# A minibinder on the helical face of a DUF4298 protein

The surface to cover is a mostly helical patch on a DUF4298 domain-containing protein from Anaerococcus. One stretch offers serines, tyrosines and a methionine, and another mixes acidic side chains with aromatic ones. Against it lies a helical minibinder of 92 residues.

The target sequence: MMNIKKIKDMEEILVSHRKIIDDFNDALDKFKESQKYYEKLSNYYSSSAYMDDLEESNQTEISPNISQGIYSEDLVFDLIGDNYQTAVKMLEIGLDIIKKH

The starting binder: SAYEKLGMSEEEFKKLSEKIFKLILKGAAPVIFIEGEEGEKAIKEAAKKILAEAKKEGITDKEIEVTLKDLLEKRGKKARRFIKAILEELLA

Structure prediction before any mutation:
């Protein structure tokens, strides 16, 4: 016996999951594009120039009203960890989908 | 100074220090958010891997020790946890 409620529920899942896929692919493209900018930040953070600039920022109030979160070393350290863990999450979800197929 | 202790130029030391710190970041990223007792174990294991990679790159024990002591005075709280763990492994 055909269940109209089941048909409606399945149509809602189809439409919703299509939208989630489309939104995720857009975000994924943006994340991929952002990796080159992230690499610039990560390279700066690990450089001697970063340490020189950090020391200078501590000795002079160059721009006290400009956001300087990059000189909170733990914020950059955390971002590096978050970038890696985002990649781990992508792999874990992707492998689960593939294995269940 | 760290570069004088190693008998190298200041510029050579900056490159060495950047190389070592990049190895630290690479090894730390997988475990940075693991908390508690498991986190402490993960940091110790990461320290062993970072040290092994530094030696594989041809960095001497003296270079590692002097550089890490310098970085320990300059780098932030979270990075220092890894630096200390590597020094403990090196000096064990």
């Amino acid at each position: 016996m055909m269940n109209i409620k089941k048909i409606k529920d399945m149509e809602e899942i189809l439409v919703s999951h299509r939208k989630i896929i489309d939104d995720f692919n857009d975000a994924l493209d943006k994340f991929k594009e952002s990796q080159k900018y992230y690499e610039k930040l990560s390279n700066y953070y690990s450089s001697s120039a970063y340490m020189d600039d950090l020391e200078e920022s501590n000795q002079t109030e160059i721009s006290p009203n400009i956001s300087q979160g990059i000189y909170s070393e733990d914020l950059v350290f955390d971002l590096i960890g978050d970038n890696y863990q985002t990649a781990v999450k992508m792999l874990e979800i992707g492998l689960d989908i593939i294995k269940k197929h | 100074s760290a570069y004088e202790k190693l008998g190298m130029s200041e510029e050579e030391f900056k490159k060495l220090s950047e190389k070592i710190f990049k190895l630290i970041l690479k090894g730390a990223a997988p475990v940075i958010f693991i908390e508690g007792e498991e986190g402490e174990k993960a940091i110790k294991e990461a320290a062993k891997k970072i040290l092994a990679e530094a030696k594989k790159e041809g960095i001497t024990d003296k270079e590692i020790e002097v550089t890490l002591k310098d970085l320990l005075e300059k780098r932030g709280k979270k990075a220092r946890r890894f630096i200390k763990a590597i020094l403990e492994e090196l000096l064990a």

All structures and effects on binding here come from computation, not measurement, and may be mistaken.

The binder's second helix runs from the target's Ser48, past Tyr45 and Phe77, to Tyr84. The loop leading into its fifth helix, and the start of that helix, face the target's Glu73, Asp74 and Asp78. Substitutions are always in the binder, and each design is compared with the working design, the best one so far.

## The loop and helix facing the acidic patch

We begin with lysine 77 to glutamate, and predicted binding is about the same. The lysine only grazes the target's Asp74. Glutamate puts a negative charge near that aspartate, but so marginal a position seems to tolerate it. The starting binder remains our working design.

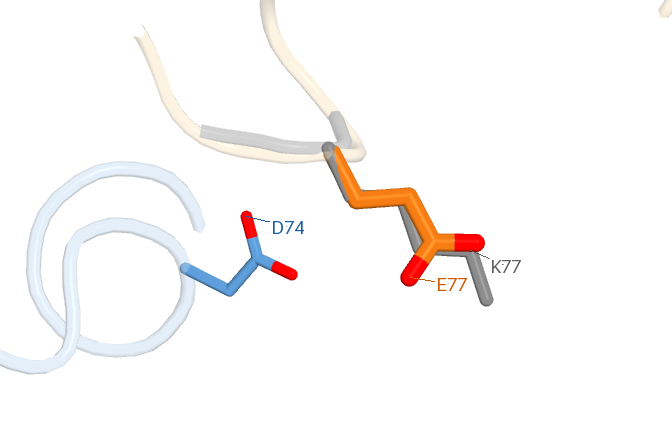
Lysine 77 to glutamate beside the target's Asp74, with the old side chain gray, the new one orange and target residues blue. Only one of the repeated predictions is pictured each time, with dashes for its possible hydrogen bonds; some don't hold up in repeat predictions, and the text doesn't count them.

Arginine 75 to lysine is predicted to bind more weakly. From its loop, the arginine donates a hydrogen bond to the backbone of the target's Tyr45, lies against Met51 and forms a salt bridge with Glu73. With lysine, the binder has no reliable modelled placement. The charge is preserved, so what is missing may be the arginine's broad guanidinium group, which can serve several partners at once.

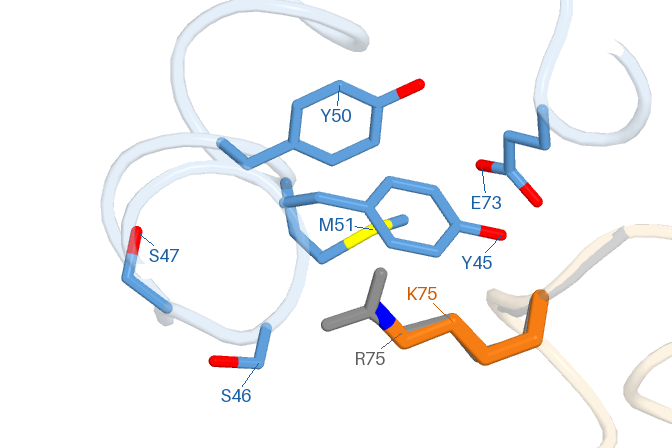
Arginine 75 to lysine, with the target's Tyr45, Met51 and Glu73.

## The second helix and its neighbors

With alanine 29 to methionine, the calculation sees little difference. At the end of the second helix, alanine touches the target's Tyr84, and methionine reaches Phe77 and Ile80 as well. However, the binder's Leu25 loses Ile80 and its Ala28 loses Phe77, so contact may simply be redistributed. We keep alanine.

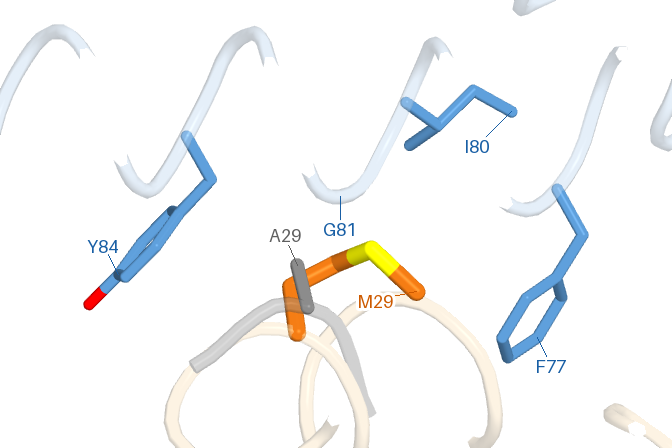
Alanine 29 to methionine, near the target's Phe77, Ile80 and Tyr84.

Next come phenylalanine 21 to isoleucine and lysine 78 to leucine, a pair strongly disfavored by the calculation. The phenylalanine rests on the target's Tyr45 and Ser46, while the lysine lies along Asp74 and Phe77 and pairs with Asp78. The new complex cannot be modelled with confidence. Losing the ring, the charge or both could be responsible.

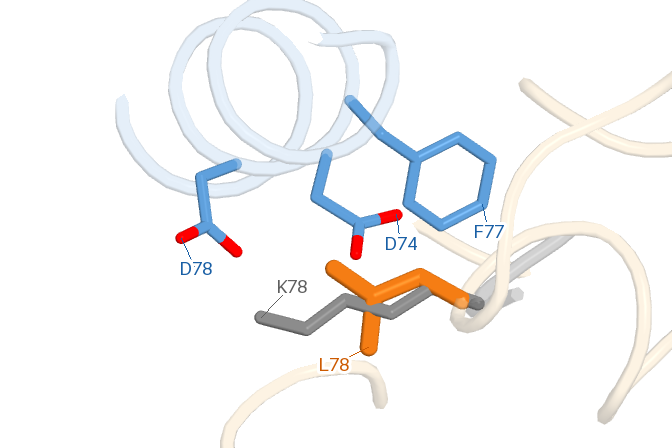
Lysine 78 to leucine, with the target's Asp74, Phe77 and Asp78.

A design combining alanine 29 to methionine, phenylalanine 33 to isoleucine and arginine 75 to glutamine is predicted to bind more weakly. Methionine again spreads over the target's Phe77 and Ile80, and isoleucine touches Gln85 in place of Asp78, Gly81 and Asp82. Glutamine still reaches Tyr45 and Met51 but, being neutral, forms no salt bridge with Glu73. That loss is a plausible cause, though it is not isolated here.

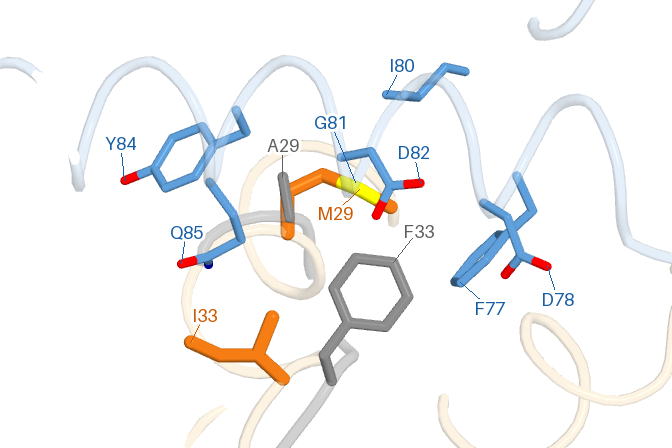
Alanine 29 to methionine and phenylalanine 33 to isoleucine, along the target from Phe77 to Gln85.

Phenylalanine 33 to histidine, on its own, is predicted to bind more tightly. In the loop after the second helix, phenylalanine lies over the target's Asp78, Gly81 and Asp82, whereas histidine rests against Gln85. A polar ring may suit these polar surroundings, although the contacts alone do not explain the gain. This becomes the working design.

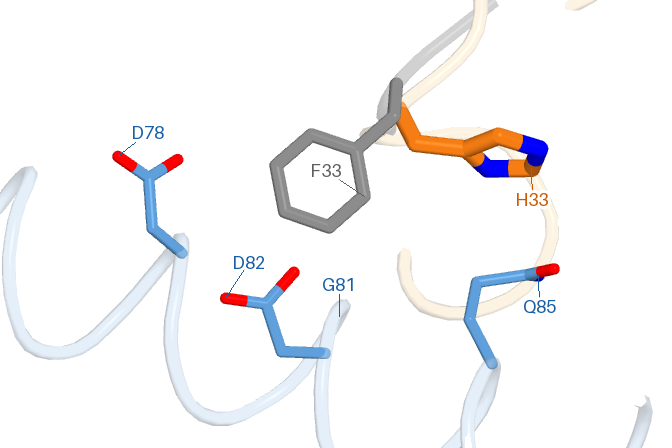
Phenylalanine 33 to histidine, with the target's Asp78, Gly81, Asp82 and Gln85.

## Around the serines and Tyr45

The calculation disfavors glutamate 18 to glutamine together with alanine 29 to isoleucine and lysine 74 to valine. Glutamate 18 sits against the target's Ser47 and hydrogen-bonds to both backbone and side chain of Ser48; glutamine keeps the backbone bond but loses the other. Isoleucine adds contact with Ile80, and valine settles against Met51, while the binder's Lys22 leaves Ser46. The new hydrophobic contacts apparently do not compensate, and no single substitution can be blamed.

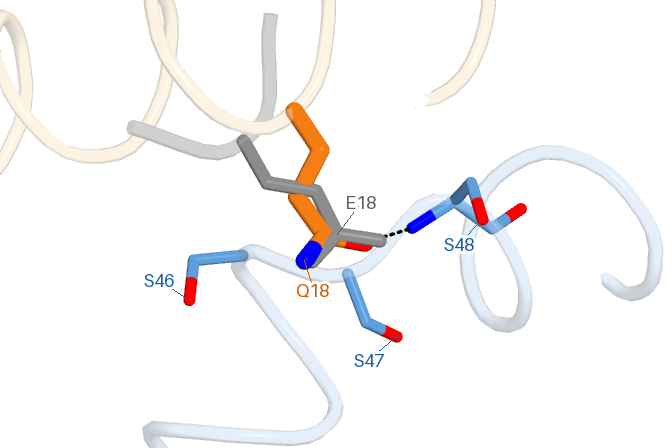
Glutamate 18 to glutamine, beside the target's Ser46, Ser47 and Ser48.

Lysine 14 to isoleucine, leucine 25 to phenylalanine and phenylalanine 82 to isoleucine together give much weaker predicted binding. Beforehand, Lys14 touches the target's Ser48, Leu25 nestles among Tyr45, Phe77 and Ile80, and Phe82 also meets Phe77. Afterward, no dependable arrangement emerges. A ring at position 25 might crowd this hydrophobic center, but that is only one possibility.

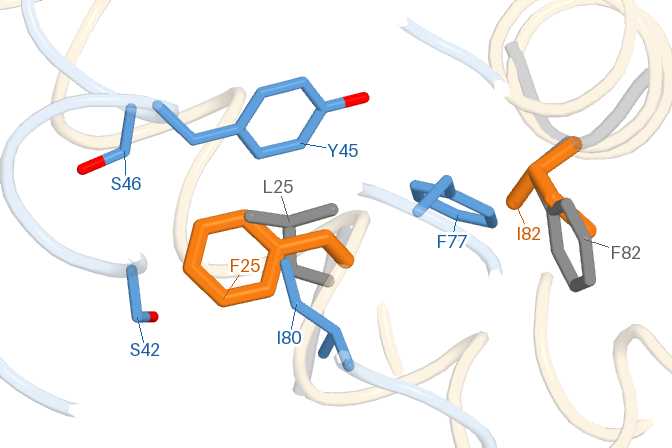
Leucine 25 to phenylalanine and phenylalanine 82 to isoleucine, with the target's Tyr45, Phe77 and Ile80.

Two charge reversals, glutamate 18 to lysine and lysine 74 to glutamate, are disfavored by the calculation. Lysine 18 finds a hydrogen bond to the target's Asn43 but gives up those to Ser48, whose backbone amide needs an acceptor that a lysine side chain cannot supply. Position 74 only skims Met51 and Glu73 with either charge. The visible change is at position 18, though the two effects are not separated.

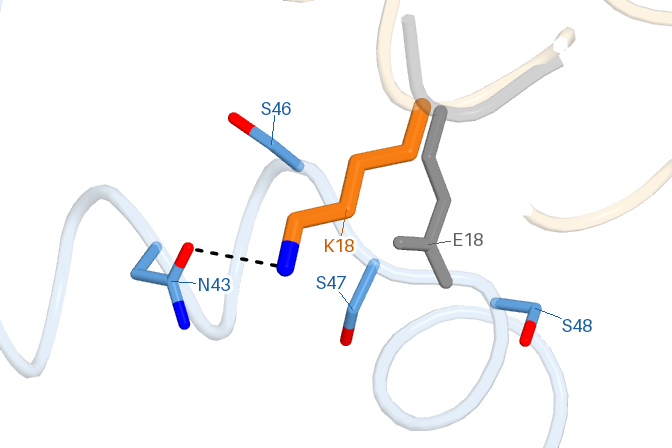
Glutamate 18 to lysine, with the target's Asn43 and Ser46 through Ser48.

Now take leucine 25 to proline, histidine 33 to asparagine and alanine 79 to glutamine. This design is predicted to bind far more weakly, and its position on the target is uncertain. Leu25 and Ala79 both normally meet the target's Phe77, and His33 meets Gln85. Proline could disrupt the second helix, and glutamine may be too large and polar for alanine's place, but we cannot apportion the loss.

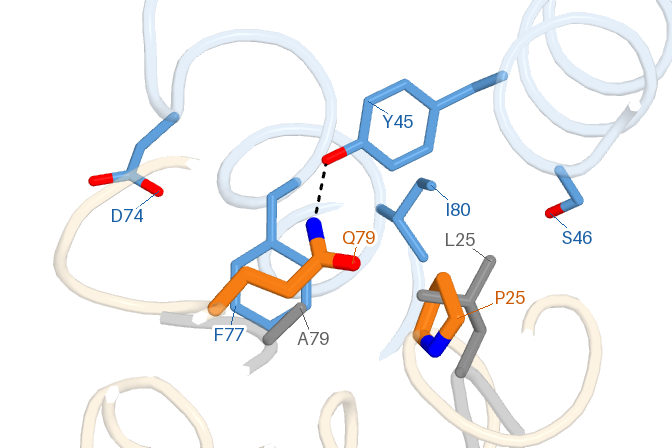
Leucine 25 to proline and alanine 79 to glutamine, near the target's Tyr45, Phe77 and Ile80.

Phenylalanine 21 to tyrosine, paired with lysine 77 to glutamate, is favored by the calculation. Tyrosine keeps the ring against the target's Tyr45 and Ser46 and adds a hydrogen bond to Tyr45. Position 77 still only brushes Asp74. Since the glutamate made little difference earlier, the new hydroxyl is the likelier explanation, although tyrosine is not tested alone. Both substitutions enter the working design.

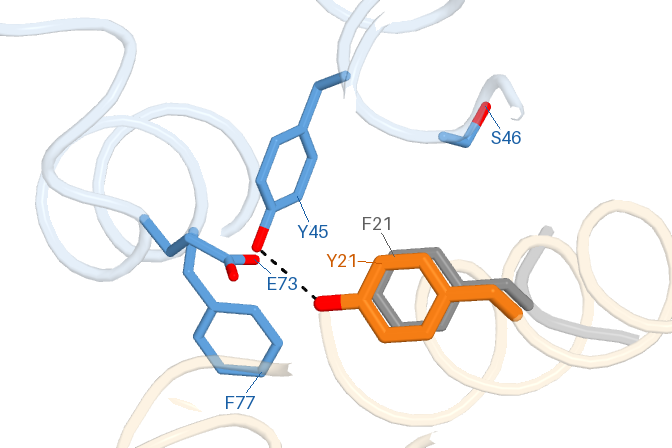
Phenylalanine 21 to tyrosine, with the target's Tyr45, Ser46, Glu73 and Phe77.

Arginine 75 to alanine is predicted to bind much more weakly. Alanine makes no lasting contact where arginine joined the target's Tyr45, Met51 and Glu73. The binder's Tyr21 also loses its hydrogen bond to Tyr45, and its Gly76 loses a backbone bond to Glu73. The arginine thus seems to help hold its neighbors in place.

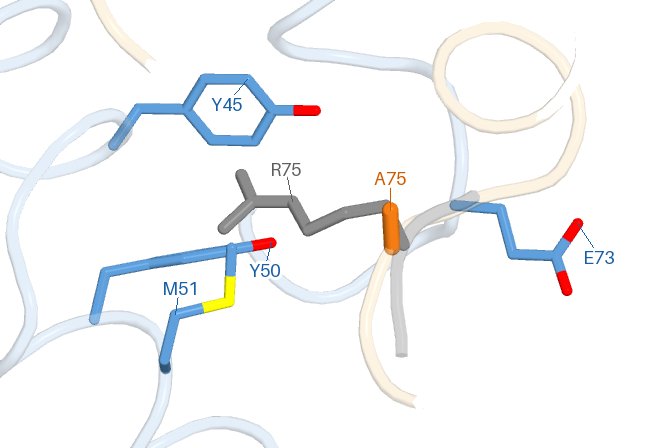
Arginine 75 to alanine, among the target's Tyr45, Tyr50, Met51 and Glu73.

## Between Phe77 and Gln85

Alanine 29 to isoleucine, isoleucine 32 to serine and lysine 62 to aspartate make a design predicted to bind more tightly. Isoleucine 29 extends beyond the target's Tyr84 to Phe77, Ile80 and Gly81, while the smaller serine keeps Phe77 and releases Gly81. Position 62, in the fourth helix, has no stable contact with the target before or after. The binder's Leu25 loses Ile80 and its Phe82 loses Phe77, so this is no simple gain in contact. All three substitutions are carried forward.

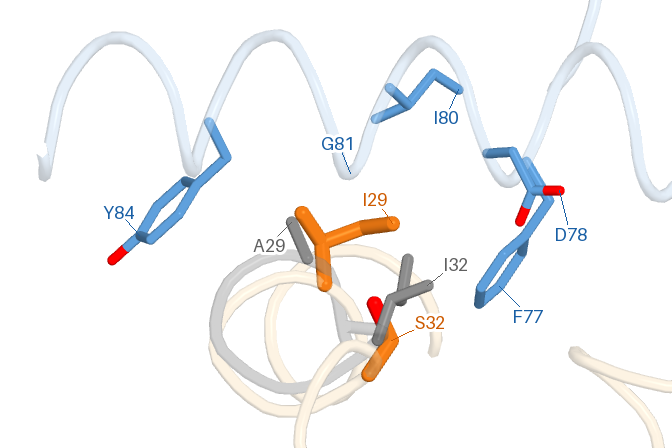
Alanine 29 to isoleucine and isoleucine 32 to serine, near the target's Phe77, Ile80, Gly81 and Tyr84.

The calculation strongly disfavors tyrosine 21 to valine with histidine 33 to tyrosine and arginine 75 to leucine. Valine loses the target's Tyr45. Tyrosine 33 touches Gln85 without the hydrogen bond that histidine makes in the working design. Leucine retains Met51 but neither Tyr45 nor Glu73. Polar links disappear at every substituted position, and each loss may contribute.

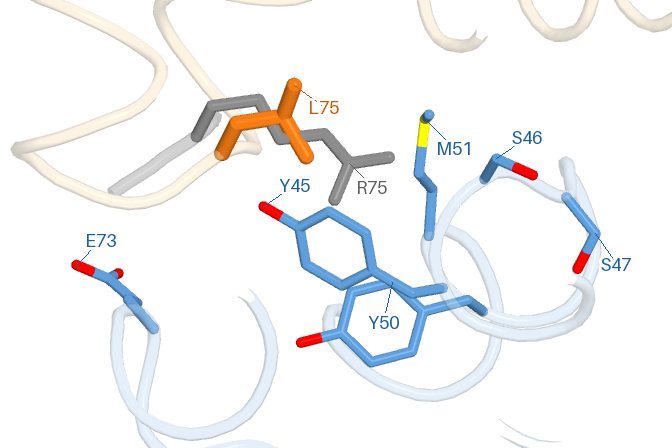
Arginine 75 to leucine, with the target's Tyr45, Met51 and Glu73.

Reverting isoleucine 29 to alanine leaves predicted binding essentially unchanged. Alanine touches only the target's Tyr84, but the binder's Leu25 regains Ile80, and its Ala28 and Phe82 regain Phe77. Neighbors appear to cover for it. The earlier three-way gain may therefore owe more to Ser32 or Asp62 than to the isoleucine, which nevertheless stays in the working design.

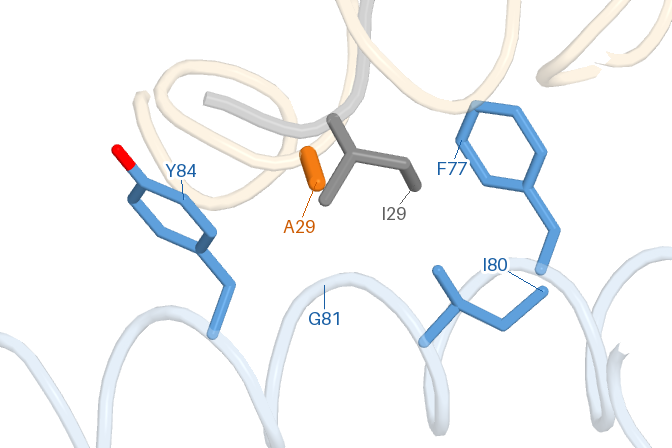
Isoleucine 29 to alanine, with the target's Phe77, Ile80, Gly81 and Tyr84.

Isoleucine 29 to tyrosine is predicted to bind more weakly. Tyrosine keeps the target's Ile80, Gly81 and Tyr84 and gains a backbone hydrogen bond to Gln85, but loses Phe77. Alanine also misses Phe77 without penalty, so that alone is not the explanation. Perhaps a bulky, rigid ring fits poorly and leaves its neighbors no room to compensate.

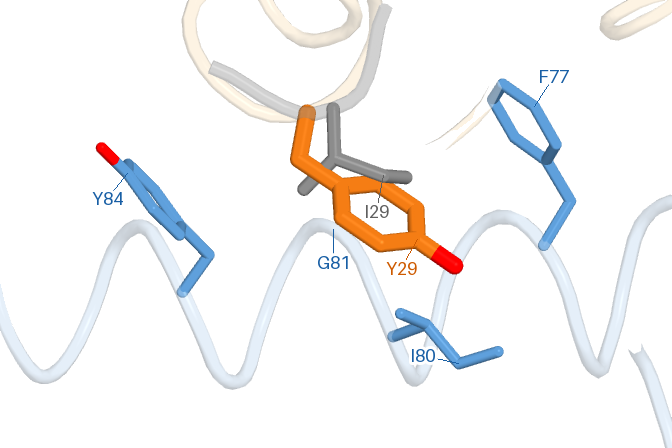
Isoleucine 29 to tyrosine, with the target's Phe77, Ile80, Gly81 and Tyr84.

## The acidic patch and its surroundings

For glutamate 18 to arginine with lysine 78 to methionine, predicted binding is far weaker. Arginine stays against the target's Ser47 but loses the hydrogen bond to the Ser48 backbone. Methionine preserves lysine's contacts with Asp74 and Phe77, yet has no charge to pair with Asp78. Both losses echo earlier designs, and their shares remain unknown.

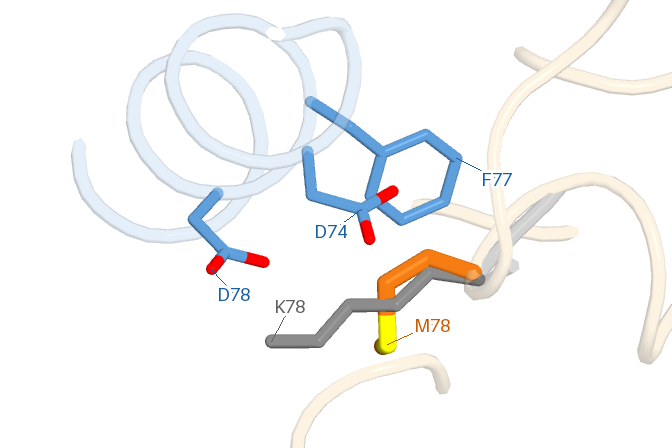
Lysine 78 to methionine, with the target's Asp74, Phe77 and Asp78.

Leucine 25 to valine plus arginine 75 to isoleucine is also heavily disfavored by the calculation. The shorter valine scarcely reaches the target's Tyr45 and loses Phe77. Isoleucine keeps Met51 but lets go of Tyr45 and Glu73. The binder's Tyr21 and Leu71 pick up contact with Met51, which apparently cannot make up for these losses.

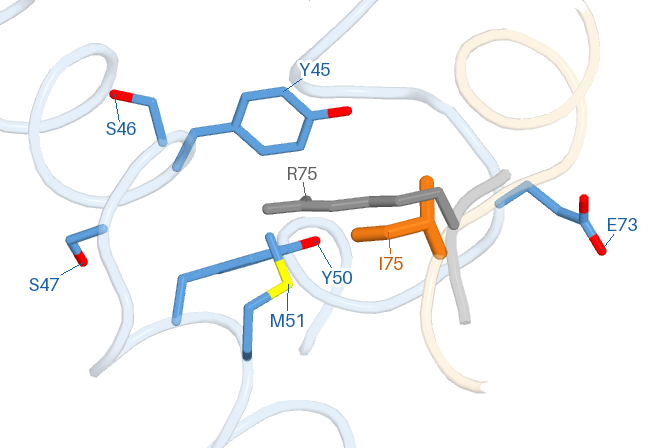
Arginine 75 to isoleucine, with the target's Tyr45, Met51 and Glu73.

Glutamate 77 to aspartate makes no clear difference to predicted binding. Both residues hydrogen-bond to the target's Asp74 through the backbone, and aspartate also brings its negative charge close to Asp74. A backbone interaction can survive a change of side chain, which may explain the tolerance. Glutamate stays.

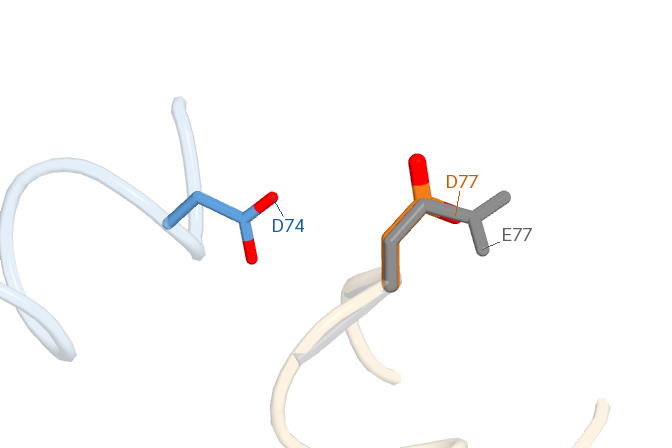
Glutamate 77 to aspartate, beside the target's Asp74.

## The whole interface

The best design overall carries Tyr21, Ile29, Ser32, His33, Asp62 and Glu77. It is predicted to bind far more tightly than the starting binder, and its interface is modelled with confidence.

Its sequence: SAYEKLGMSEEEFKKLSEKIYKLILKGAIPVSHIEGEEGEKAIKEAAKKILAEAKKEGITDDEIEVTLKDLLEKRGEKARRFIKAILEELLA

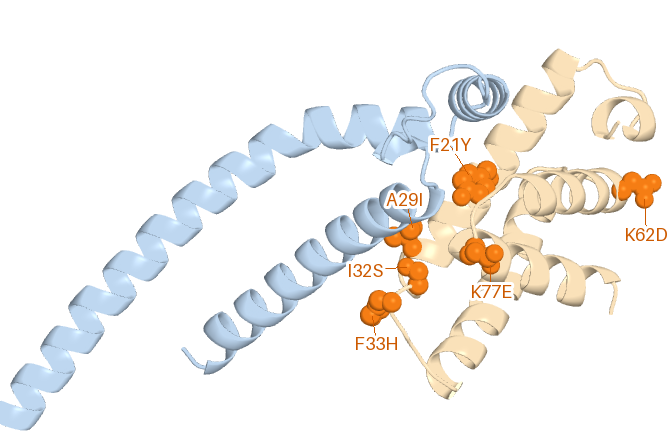
The final complex, with the target pale blue, the binder pale orange and side chains that differ from the start as orange spheres.

So what does this target want? Most clearly, the predictions favor arginine at binder position 75, linking the target's Tyr45, Met51 and Glu73. Every design that replaces it is disfavored, even with lysine. From combined substitutions, and so less certainly, they favor tyrosine at 21 against Tyr45, leucine at 25 between Tyr45 and Phe77, glutamate at 18 to accept a hydrogen bond from Ser48, and lysine at 78 to pair with Asp78.

At binder position 33, the predictions prefer histidine, facing the target's Gln85, to phenylalanine. Position 29 accepts alanine, methionine or isoleucine, and position 77 tolerates either charge. Ser32 and Asp62 belong to a favored combination, with their individual roles unresolved. The calculations argue against tyrosine at 29 and, more tentatively, against a positive charge at 18, reshaping Leu25, or trading the charges that face the acidic patch for hydrophobic side chains.